# Mutational analysis of an antibody Fv against a Frankiaceae serine/threonine protein kinase

Target, a serine/threonine protein kinase from Frankiaceae (possibly a single domain): MAAPAPAPTSAAAPAAKPNPYTATQVCGSGYSQIDRHSLGSAMIYLLYDGSRNCVVTLKSGSGVGVAQAMGAWVQVEGSSTRQSDTGSFQYYAGPVYVTAPGKCVKWGGSHAGSTWTSGWEHCG

Starting Fv: VH: QVQLVQSGAEVKKPGASVKVSCKASGYDITDHVLHWVRQAPGQGLEWMGETIVPNGFTTYNEKFKGKATMTRDTSTSTAYMELSSLRSEDTAVYYCTIFLDEETDEEYWGQGTLVTVSS VL: DIVMTQTPLSLSVTPGQPASISCRSSQSLLTSSGTSYLEWYLQKPGQSPKLLIYKASNRFSGVPDRFSGSGSGTGFTLKISRVEAEDVGVYYCFQDQYEPYTFGGGTKLEIK

In silico complex, binder last:
Amino acid sequence: MAAPAPAPTSAAAPAAKPNPYTATQVCGSGYSQIDRHSLGSAMIYLLYDGSRNCVVTLKSGSGVGVAQAMGAWVQVEGSSTRQSDTGSFQYYAGPVYVTAPGKCVKWGGSHAGSTWTSGWEHCG
Amino acid sequence: QVQLVQSGAEVKKPGASVKVSCKASGYDITDHVLHWVRQAPGQGLEWMGETIVPNGFTTYNEKFKGKATMTRDTSTSTAYMELSSLRSEDTAVYYCTIFLDEETDEEYWGQGTLVTVSS
Amino acid sequence: DIVMTQTPLSLSVTPGQPASISCRSSQSLLTSSGTSYLEWYLQKPGQSPKLLIYKASNRFSGVPDRFSGSGSGTGFTLKISRVEAEDVGVYYCFQDQYEPYTFGGGTKLEIK
């Protein structure tokens, strides 16, 4: 009876762990989620408080707690500038905010080489 | 006067690289999104990607990922695009641009930089 | 990727006559607010592109009122009510609703 050799833990895949932060905690009380987009290993959230939009990218899964490249951004219709927070983060990128009364926003984020940006949407 | 001024024309051999600069004159690009557009001879316009100038984060059109590297230097208000492993198909005019800002009522294009790749 | 199809490929127009250029997108450019993110540019010979129309129908500052844009969703039209010699060049539609942003193939306008 030969026990199989333990599989070498190739840089032991970290167990998935919950992110200790929520999008509402990061954006602030009064913000409610109005959209989200998955990057697989992170989730980009769009939140709204009745006045401002907030974007945060939260890690999900095995990368939580490990510093990795991440980003979050939001841009208001009619502007050539974009509010953004990018860097090496352990838990989340953001929050980033815009005031867009009656205007569309373009929002997005990145994690570990995956990037996504929305179309112009949420126009109210 | 405000303008985007690009570096001069370049002639390169296949396999070389080239770095095109785009300098804002009389304009601070450090809080803008700056775009690159190419135009092959006798062809239309193609969007290559964008840089969020404050932090240098760049989103590439997938077609140009690995070919183009976009960077910036905020202290000189200058954006750069480097093309690597040049091939004859990379012969084109390359433009930098800032799309319309409705608040300032301004849009800007560089004058274009011709990159010619020939043996 | 969103394909932008322009027709015609070229136009030859007597000065003072109208011209019309069509652009069709492979996907809707429409938002819930009714805005379509479609621009028109003119590239005169030897020059960089210059903005004419943004968000389908808004004239950019300094653009003569003989230029007008219309359309929504997937179908768009640029009209020139009275073509002048200075209008010669290549007209491009452009969508910036969804990445990668894409241009139409261009429509060359000439004076005959």
């Amino acid at each position: 009876m030969a026990a199989p050799a333990p599989a070498p833990t190739s840089a032991a895949a970290p167990a998935a762990k919950p992110n200790p932060y929520t999008a509402t905690q990061v954006c602030g009380s009064g913000y409610s989620q109005i959209d989200r987009h998955s990057l697989g290993s992170a989730m980009i959230y769009l939140l709204y408080d009745g006045s401002r939009n907030c974007v945060v990218t939260l890690k999900s899964g095995s990368g939580v707690g490990v510093a990795q490249a991440m980003g979050a951004w939001v841009q208001v219709e009619g502007s050539s500038t974009r509010q953004s927070d990018t860097g090496s983060f352990q838990y989340y990128a953001g929050p980033v905010y815009v005031t867009a009364p009656g205007k569309c926003v373009k929002w997005g984020g990145s994690h570990a080489g995956s990037t996504w940006t929305s179309g112009w949407e949420h126009c109210g | 006067q405000v303008q985007l001024v690009q570096s001069g024309a370049e002639v390169k051999k296949p396999g070389a690289s080239v770095k095109v600069s785009c300098k804002a004159s009389g304009y601070d690009i450090t809080d803008h999104v700056l775009h690159w557009v190419r135009q092959a001879p006798g062809q239309g316009l193609e969007w290559m990607g964008e840089t969020i100038v404050p932090n240098g984060f760049t989103t590439y059109n997938e077609k140009f990922k690995g070919k183009a590297t976009m960077t910036r230097d905020t202290s000189t208000s200058t954006a750069y695009m480097e093309l690597s492993s040049l091939r004859s198909e990379d012969t084109a005019v390359y433009y930098c641009t800032i799309f319309l800002d409705e608040e300032t009522d301004e849009e800007y294009w560089g004058q274009g930089t011709l990159v010619t790749v020939s043996s | 990727d969103i394909v932008m199809t322009q027709t015609p490929l070229s136009l030859s127009v007597t000065p003072g006559q109208p011209a019309s250029i069509s652009c069709r997108s492979s996907q809707s450019l429409l938002t819930s607010s009714g805005t379509s993110y479609l621009e028109w540019y003119l590239q005169k010979p030897g020059q960089s592109p210059k903005l004419l129309i943004y968000k389908a129908s808004n004239r950019f500052s300094g653009v003569p009122d003989r230029f007008s844009g219309s359309g929504s969703g997937t179908g768009f039209t640029l009209k020139i009510s009275r073509v002048e010699a200075e209008d010669v060049g290549v007209y491009y539609c452009f969508q910036d609703q969804y990445e990668p942003y894409t241009f139409g193939g261009g429509t060359k306008l000439e004076i005959k």

Binder residues are labeled VH or VL, and unlabeled residues belong to the target. Numbering is sequential along each chain. Nothing was tested at the bench: all structures and effects on binding were computed.

The site combined a strand surface, including W73, S84, T86 and K106, with a loop running from E77 to R82 and a patch around C104, W120 and C123. VH covered W73 and most of the loop, where VH E50 formed a salt bridge with R82. VL covered the W120 patch, and VL K55 paired with E77. Each variant was built on and compared with the reference, meaning the best design so far, initially the starting Fv.

## The CDR3 loops and the W73 surface

VL Q97S shortened a CDR-L3 glutamine that lay against G119 and W120 and hydrogen-bonded to the W120 backbone and, through its own backbone, to K106. Computed binding went down sharply. Serine retained only the bond to W120, suggesting that the longer side chain was needed to cover this surface and position the loop.

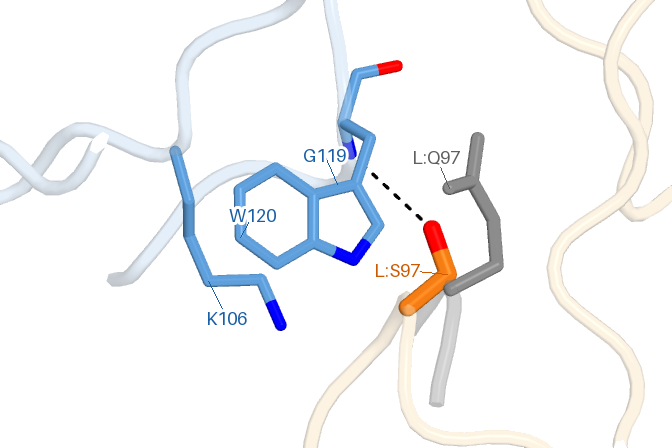
VL Q97S beside K106, G119 and W120, with the old side chain in gray, the new one in orange and target residues in blue. These views use one predicted model apiece and draw its polar contacts as dashes; only those that persist from model to model count as bonds in the text.

VH L100F/VL Y101F altered two marginal contacts: the leucine grazed G78 and S80, and the tyrosine grazed R82 and K106. The pair was predicted to weaken binding. VH F100 made no consistent contact, and VL F101 only brushed K106. Either the added bulk or the missing hydroxyl could have been responsible.

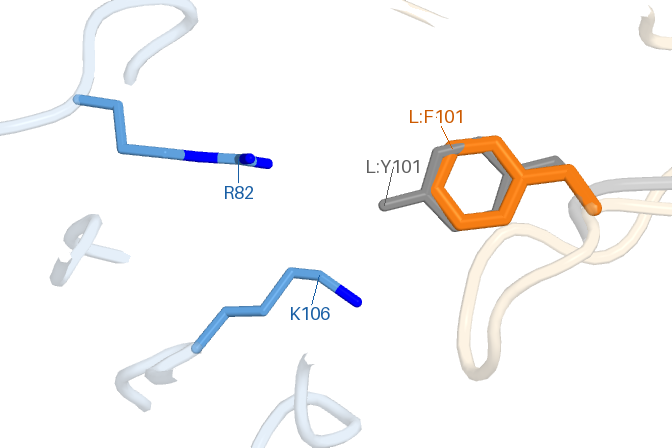
VL Y101F with target residues R82 and K106.

VH I52V removed a methyl group from a CDR-H2 residue nestled against W73, R82 and S84. Predicted affinity decreased. Valine lost W73 and scarcely reached the others, so the full length of isoleucine was probably needed to fill this space.

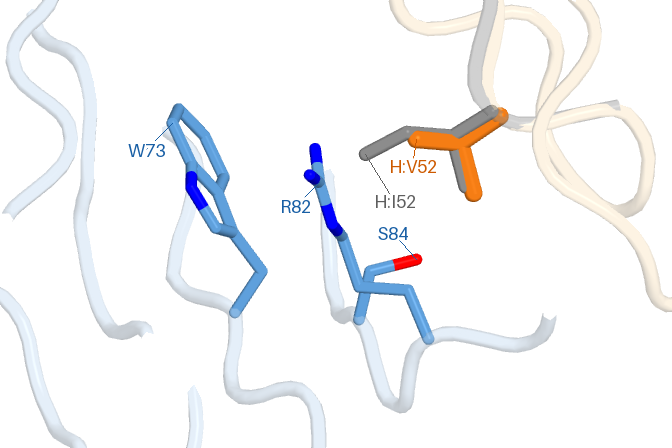
VH I52V among target residues W73, R82 and S84.

VL D96S replaced an aspartate whose backbone hydrogen-bonded to W120. The mutation was predicted to be tolerated, with essentially no change, and was not retained. Serine made the same bond, as expected for a contact that did not involve the side chain.

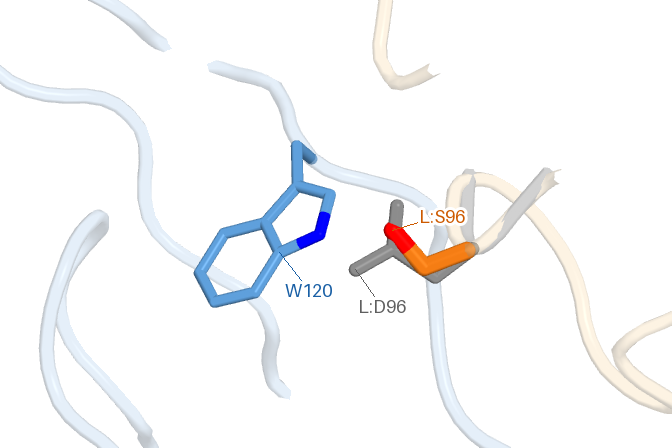
VL D96S next to target W120.

## CDR-H3 at G78 and S80

VH D101T/E102T exchanged neighboring acidic residues. The aspartate had touched S79 and S80, hydrogen-bonding to both the backbone and side chain of S80, while the glutamate rested on G78 and shared a backbone hydrogen bond with it. The change was computed to be unfavorable. VH T101 kept the S79 contact and the bond to the S80 side chain, but lost the other S80 interactions. VH T102 kept only its backbone bond. VH E103 also engaged G78, apparently without making up for these losses.

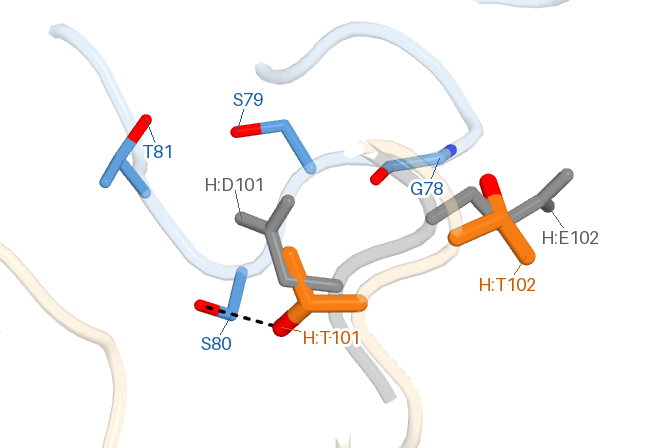
VH D101T/E102T along target residues G78, S79, S80 and T81.

VH E102P/VL Y101F placed proline at the position bonded to G78 and removed the tyrosine hydroxyl near R82 and K106. Predicted affinity decreased greatly. The complex could not be modelled reliably, leaving the new contacts unknown. Proline restricts the backbone and lacks an amide hydrogen, so it may have disrupted the pairing with G78, although it was not examined alone.

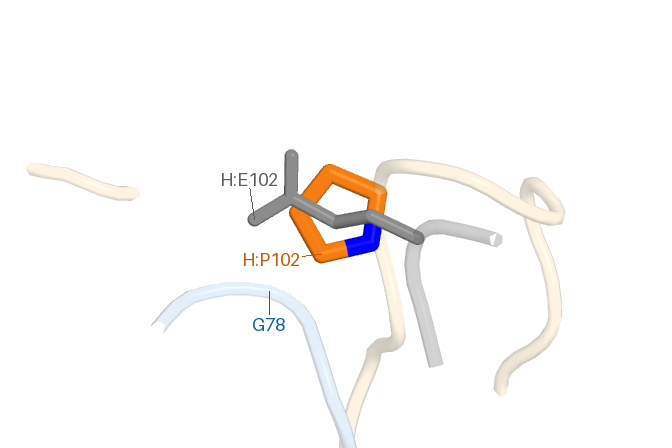
VH E102P with target G78.

## CDR-H2 and the light-chain contacts

VH F57W/VL T35K enlarged a ring that sat against W73, T86, S110 and T115, and put lysine in place of a threonine at the fringe of E77. Computed binding went down. VL K35 formed a salt bridge with E77, but VH W57 lost T86 and T115, and the negative charge of VH E102 came close to E77. A poorer ring fit or this repulsion may have outweighed the new ion pair.

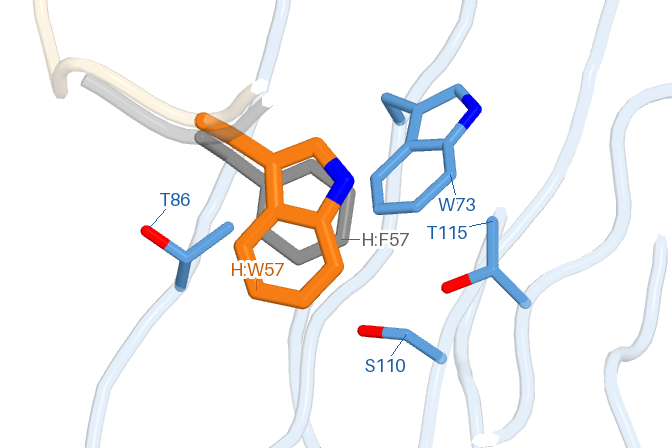
VH F57W with target residues W73, T86, S110 and T115.

VH I98L/VL D96E made conservative changes to an isoleucine that lightly touched S80 and to the aspartate whose backbone bonded to W120. The combination was predicted to be damaging. Both contacts persisted, while VH D101 lost its packing against S79. A small shift in CDR-H3 was possible, but the contacts offered no clear explanation.

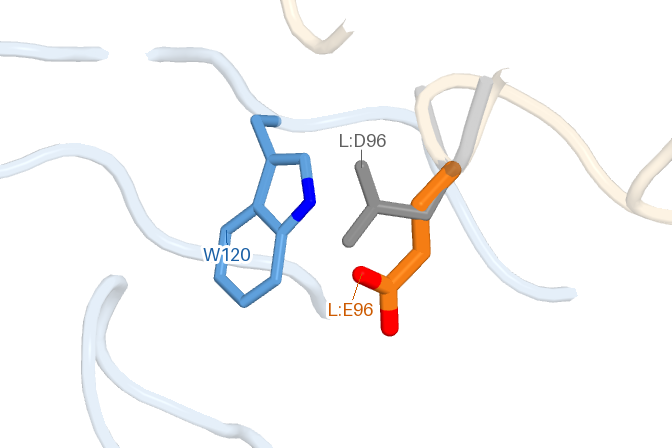
VL D96E next to target W120.

VH N55D introduced a charge at an asparagine that hydrogen-bonded to S84 and T86 and rested against T86. Predicted affinity increased, and this variant became the reference. Aspartate preserved those contacts and added a hydrogen bond to the T86 backbone. Nearly the same shape as asparagine, it offers an acceptor oxygen in place of the amide nitrogen, which probably suited a backbone NH on this strand.

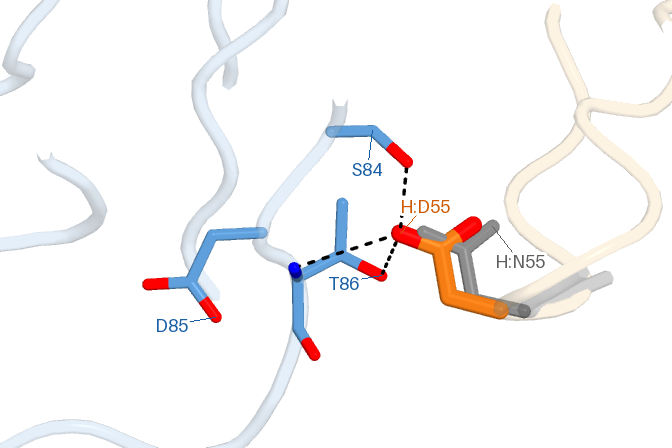
VH N55D beside target residues S84, D85 and T86.

## The S80–R82 segment and CDR-L3

On the new reference, VH V33Q/VL D96W enlarged two residues bound through their backbones. The valine paired with the S80 backbone and leaned on R82, and the aspartate bonded to W120. The variant was computed to be strongly unfavorable. VH Q33 added a hydrogen bond to Q75, VL W96 gained packing on W120 and a backbone bond to K106, and VL S32 bonded to the C123 backbone. However, VH I52 lost W73 and VL T31 lost C123, suggesting that the larger residues displaced existing packing.

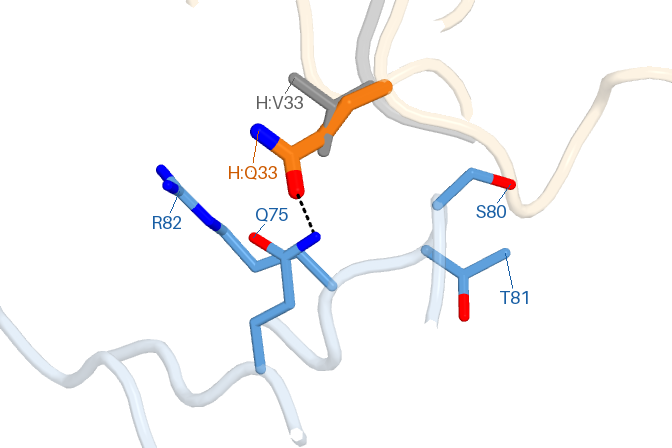
VH V33Q with target residues Q75, S80, T81 and R82.

VH D101Y/VL D96S replaced the aspartates that hydrogen-bonded to S80 and W120, respectively. Together the mutations were predicted to weaken binding. VH Y101 lay against S79 and S80 without hydrogen-bonding, whereas VL S96 kept its backbone bond. Because VL D96S alone had been neutral in the starting Fv, the lost bonds to S80 were the likelier cause.

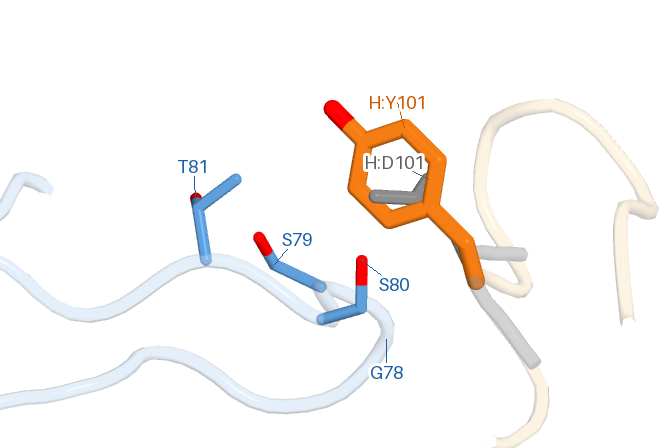
VH D101Y along target residues G78, S79, S80 and T81.

VH V33Y/VL Y37F put a ring in place of the valine beside R82 and removed the hydroxyl from a tyrosine that hydrogen-bonded to E77 and contacted E77 and W120. Computed binding went down steeply. VH Y33 hydrogen-bonded to Q75 and R82, but the salt bridge from VH E50 to R82 disappeared, and VH I52 lost W73 and S84. VL F37 gave up the E77 bond and reached C104. Crowding around R82 was a plausible cause, though this variant did not separate the mutations.

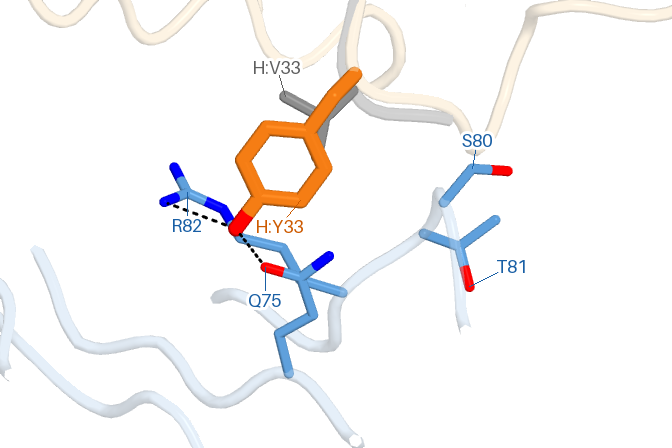
VH V33Y with target residues Q75, S80, T81 and R82.

VL E99L changed a glutamate that only skimmed T117 in the reference. Predicted affinity stayed about the same, and the mutation was not carried forward. Leucine settled against T117, VH D31 touched T81, and VL D96 and VL Y101 bonded to K106. Why these additions brought no gain was unclear.

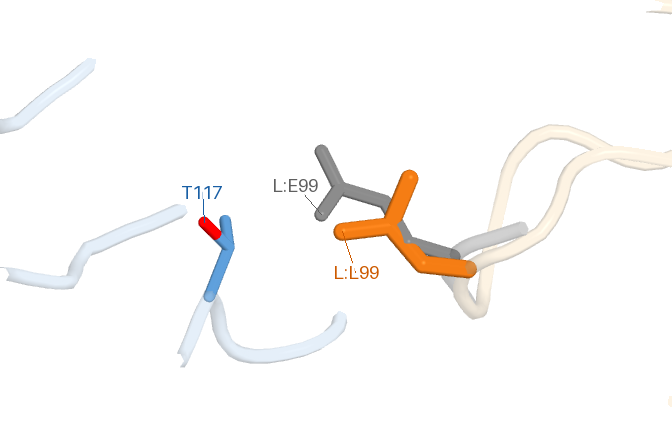
VL E99L next to target T117.

VH D101L/VL E99N replaced the aspartate bonded to S80 and the same peripheral glutamate near T117. This pair was predicted to be severely damaging. VH L101 touched S80 without hydrogen-bonding and lost S79, while VL N99 had no stable contact. VH E103 gained a salt bridge with K103, but VH E102 approached the like-charged E77 and VL Y37 no longer lay against E77. The result was again consistent with a need for aspartate's hydrogen bonds at VH 101.

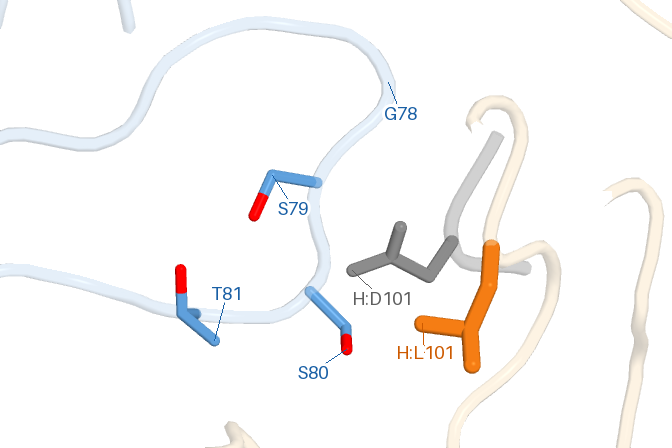
VH D101L along target residues G78, S79, S80 and T81.

VH V33E substituted an acid for the valine that contacted R82 and the S80 backbone. A large decrease in predicted affinity followed. Glutamate kept the S80 bond, extended its packing to S80 and T81, and formed both a salt bridge with R82 and a hydrogen bond to its backbone. VL E99 also paired with R82. These gains did not explain the result. The cost of burying a larger, more polar group might, and would also fit the glutamine and tyrosine variants.

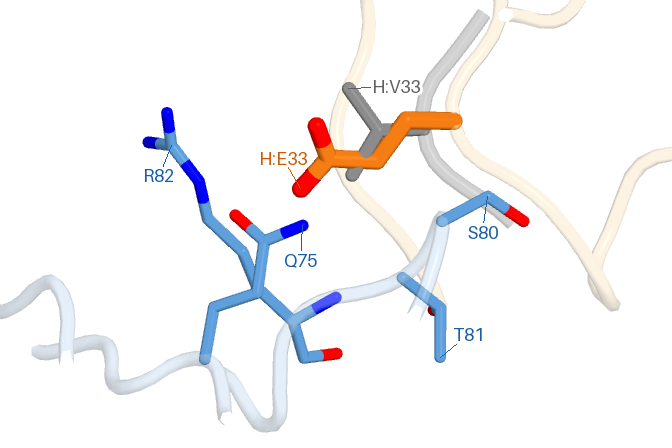
VH V33E with target residues Q75, S80, T81 and R82.

## The CDR1 loops at S80 and W120

VH H32K/VL Y37F replaced a histidine that hydrogen-bonded to S80 and touched T81, along with the tyrosine that bonded to E77 and lay against W120. The pair was predicted to strengthen binding and became the reference. Both hydrogen bonds were lost, but VH K32 rested on S80, and VL F37 contacted C104 as well as E77 and W120. VH D31 took up the T81 contact and the VL D96 backbone bonded to K106, although VH E102 came near E77. Better nonpolar packing, or a positive charge near the acidic CDR-H3, may have helped. Neither mutation was examined alone, but the result further implicated VH V33Y in the earlier pairing with VL Y37F.

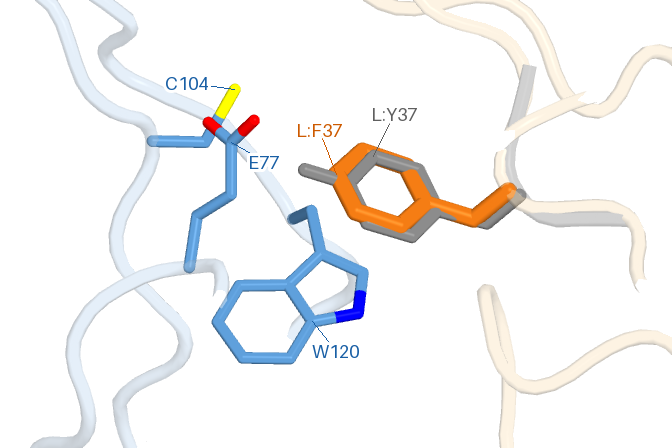
VL Y37F among target residues E77, C104 and W120.

## The complete interface

The best design carried VH H32K/N55D and VL Y37F. Its predicted binding was far stronger than that of the starting Fv, and its interface was modelled with confidence.

Final Fv: VH: QVQLVQSGAEVKKPGASVKVSCKASGYDITDKVLHWVRQAPGQGLEWMGETIVPDGFTTYNEKFKGKATMTRDTSTSTAYMELSSLRSEDTAVYYCTIFLDEETDEEYWGQGTLVTVSS VL: DIVMTQTPLSLSVTPGQPASISCRSSQSLLTSSGTSFLEWYLQKPGQSPKLLIYKASNRFSGVPDRFSGSGSGTGFTLKISRVEAEDVGVYYCFQDQYEPYTFGGGTKLEIK

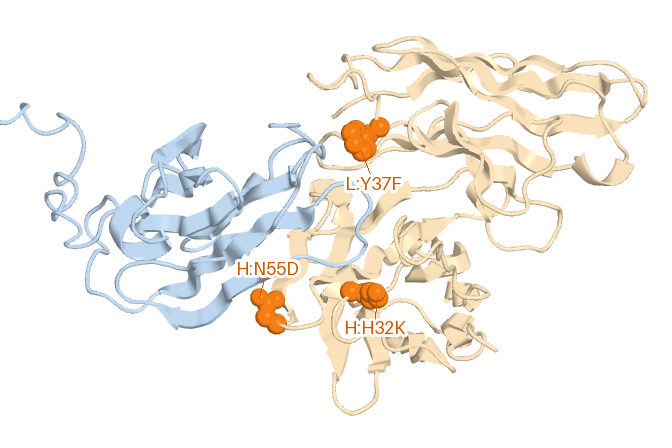
The final complex, with the target in pale blue, the binder in pale orange and side chains that differ from the start as orange spheres.

On the strand surface, the predictions favored aspartate at VH 55 to hydrogen-bond with S84 and T86, flanked by closely fitting hydrophobic residues, VH I52 and VH F57, against W73. Along the E77–R82 loop, they favored a small nonpolar valine at VH 33, aspartate at VH 101 for S80, and a backbone at VH 102 able to pair with G78. The salt bridges from VH E50 and VL K55 remained in the final design, but neither residue was varied. At the W120 patch, glutamine was preferred at VL 97, and phenylalanine at VL 37 was favored in combination with lysine at VH 32. VL 96 tolerated serine and VL 99 tolerated leucine.

The predictions argued against shortening VH I52 or VL Q97, and against variants that enlarged VH V33 or VH F57, replaced VH D101, or put proline at VH 102. Extra hydrogen bonds and salt bridges did not by themselves raise computed binding, particularly when established packing was lost around W73 and R82.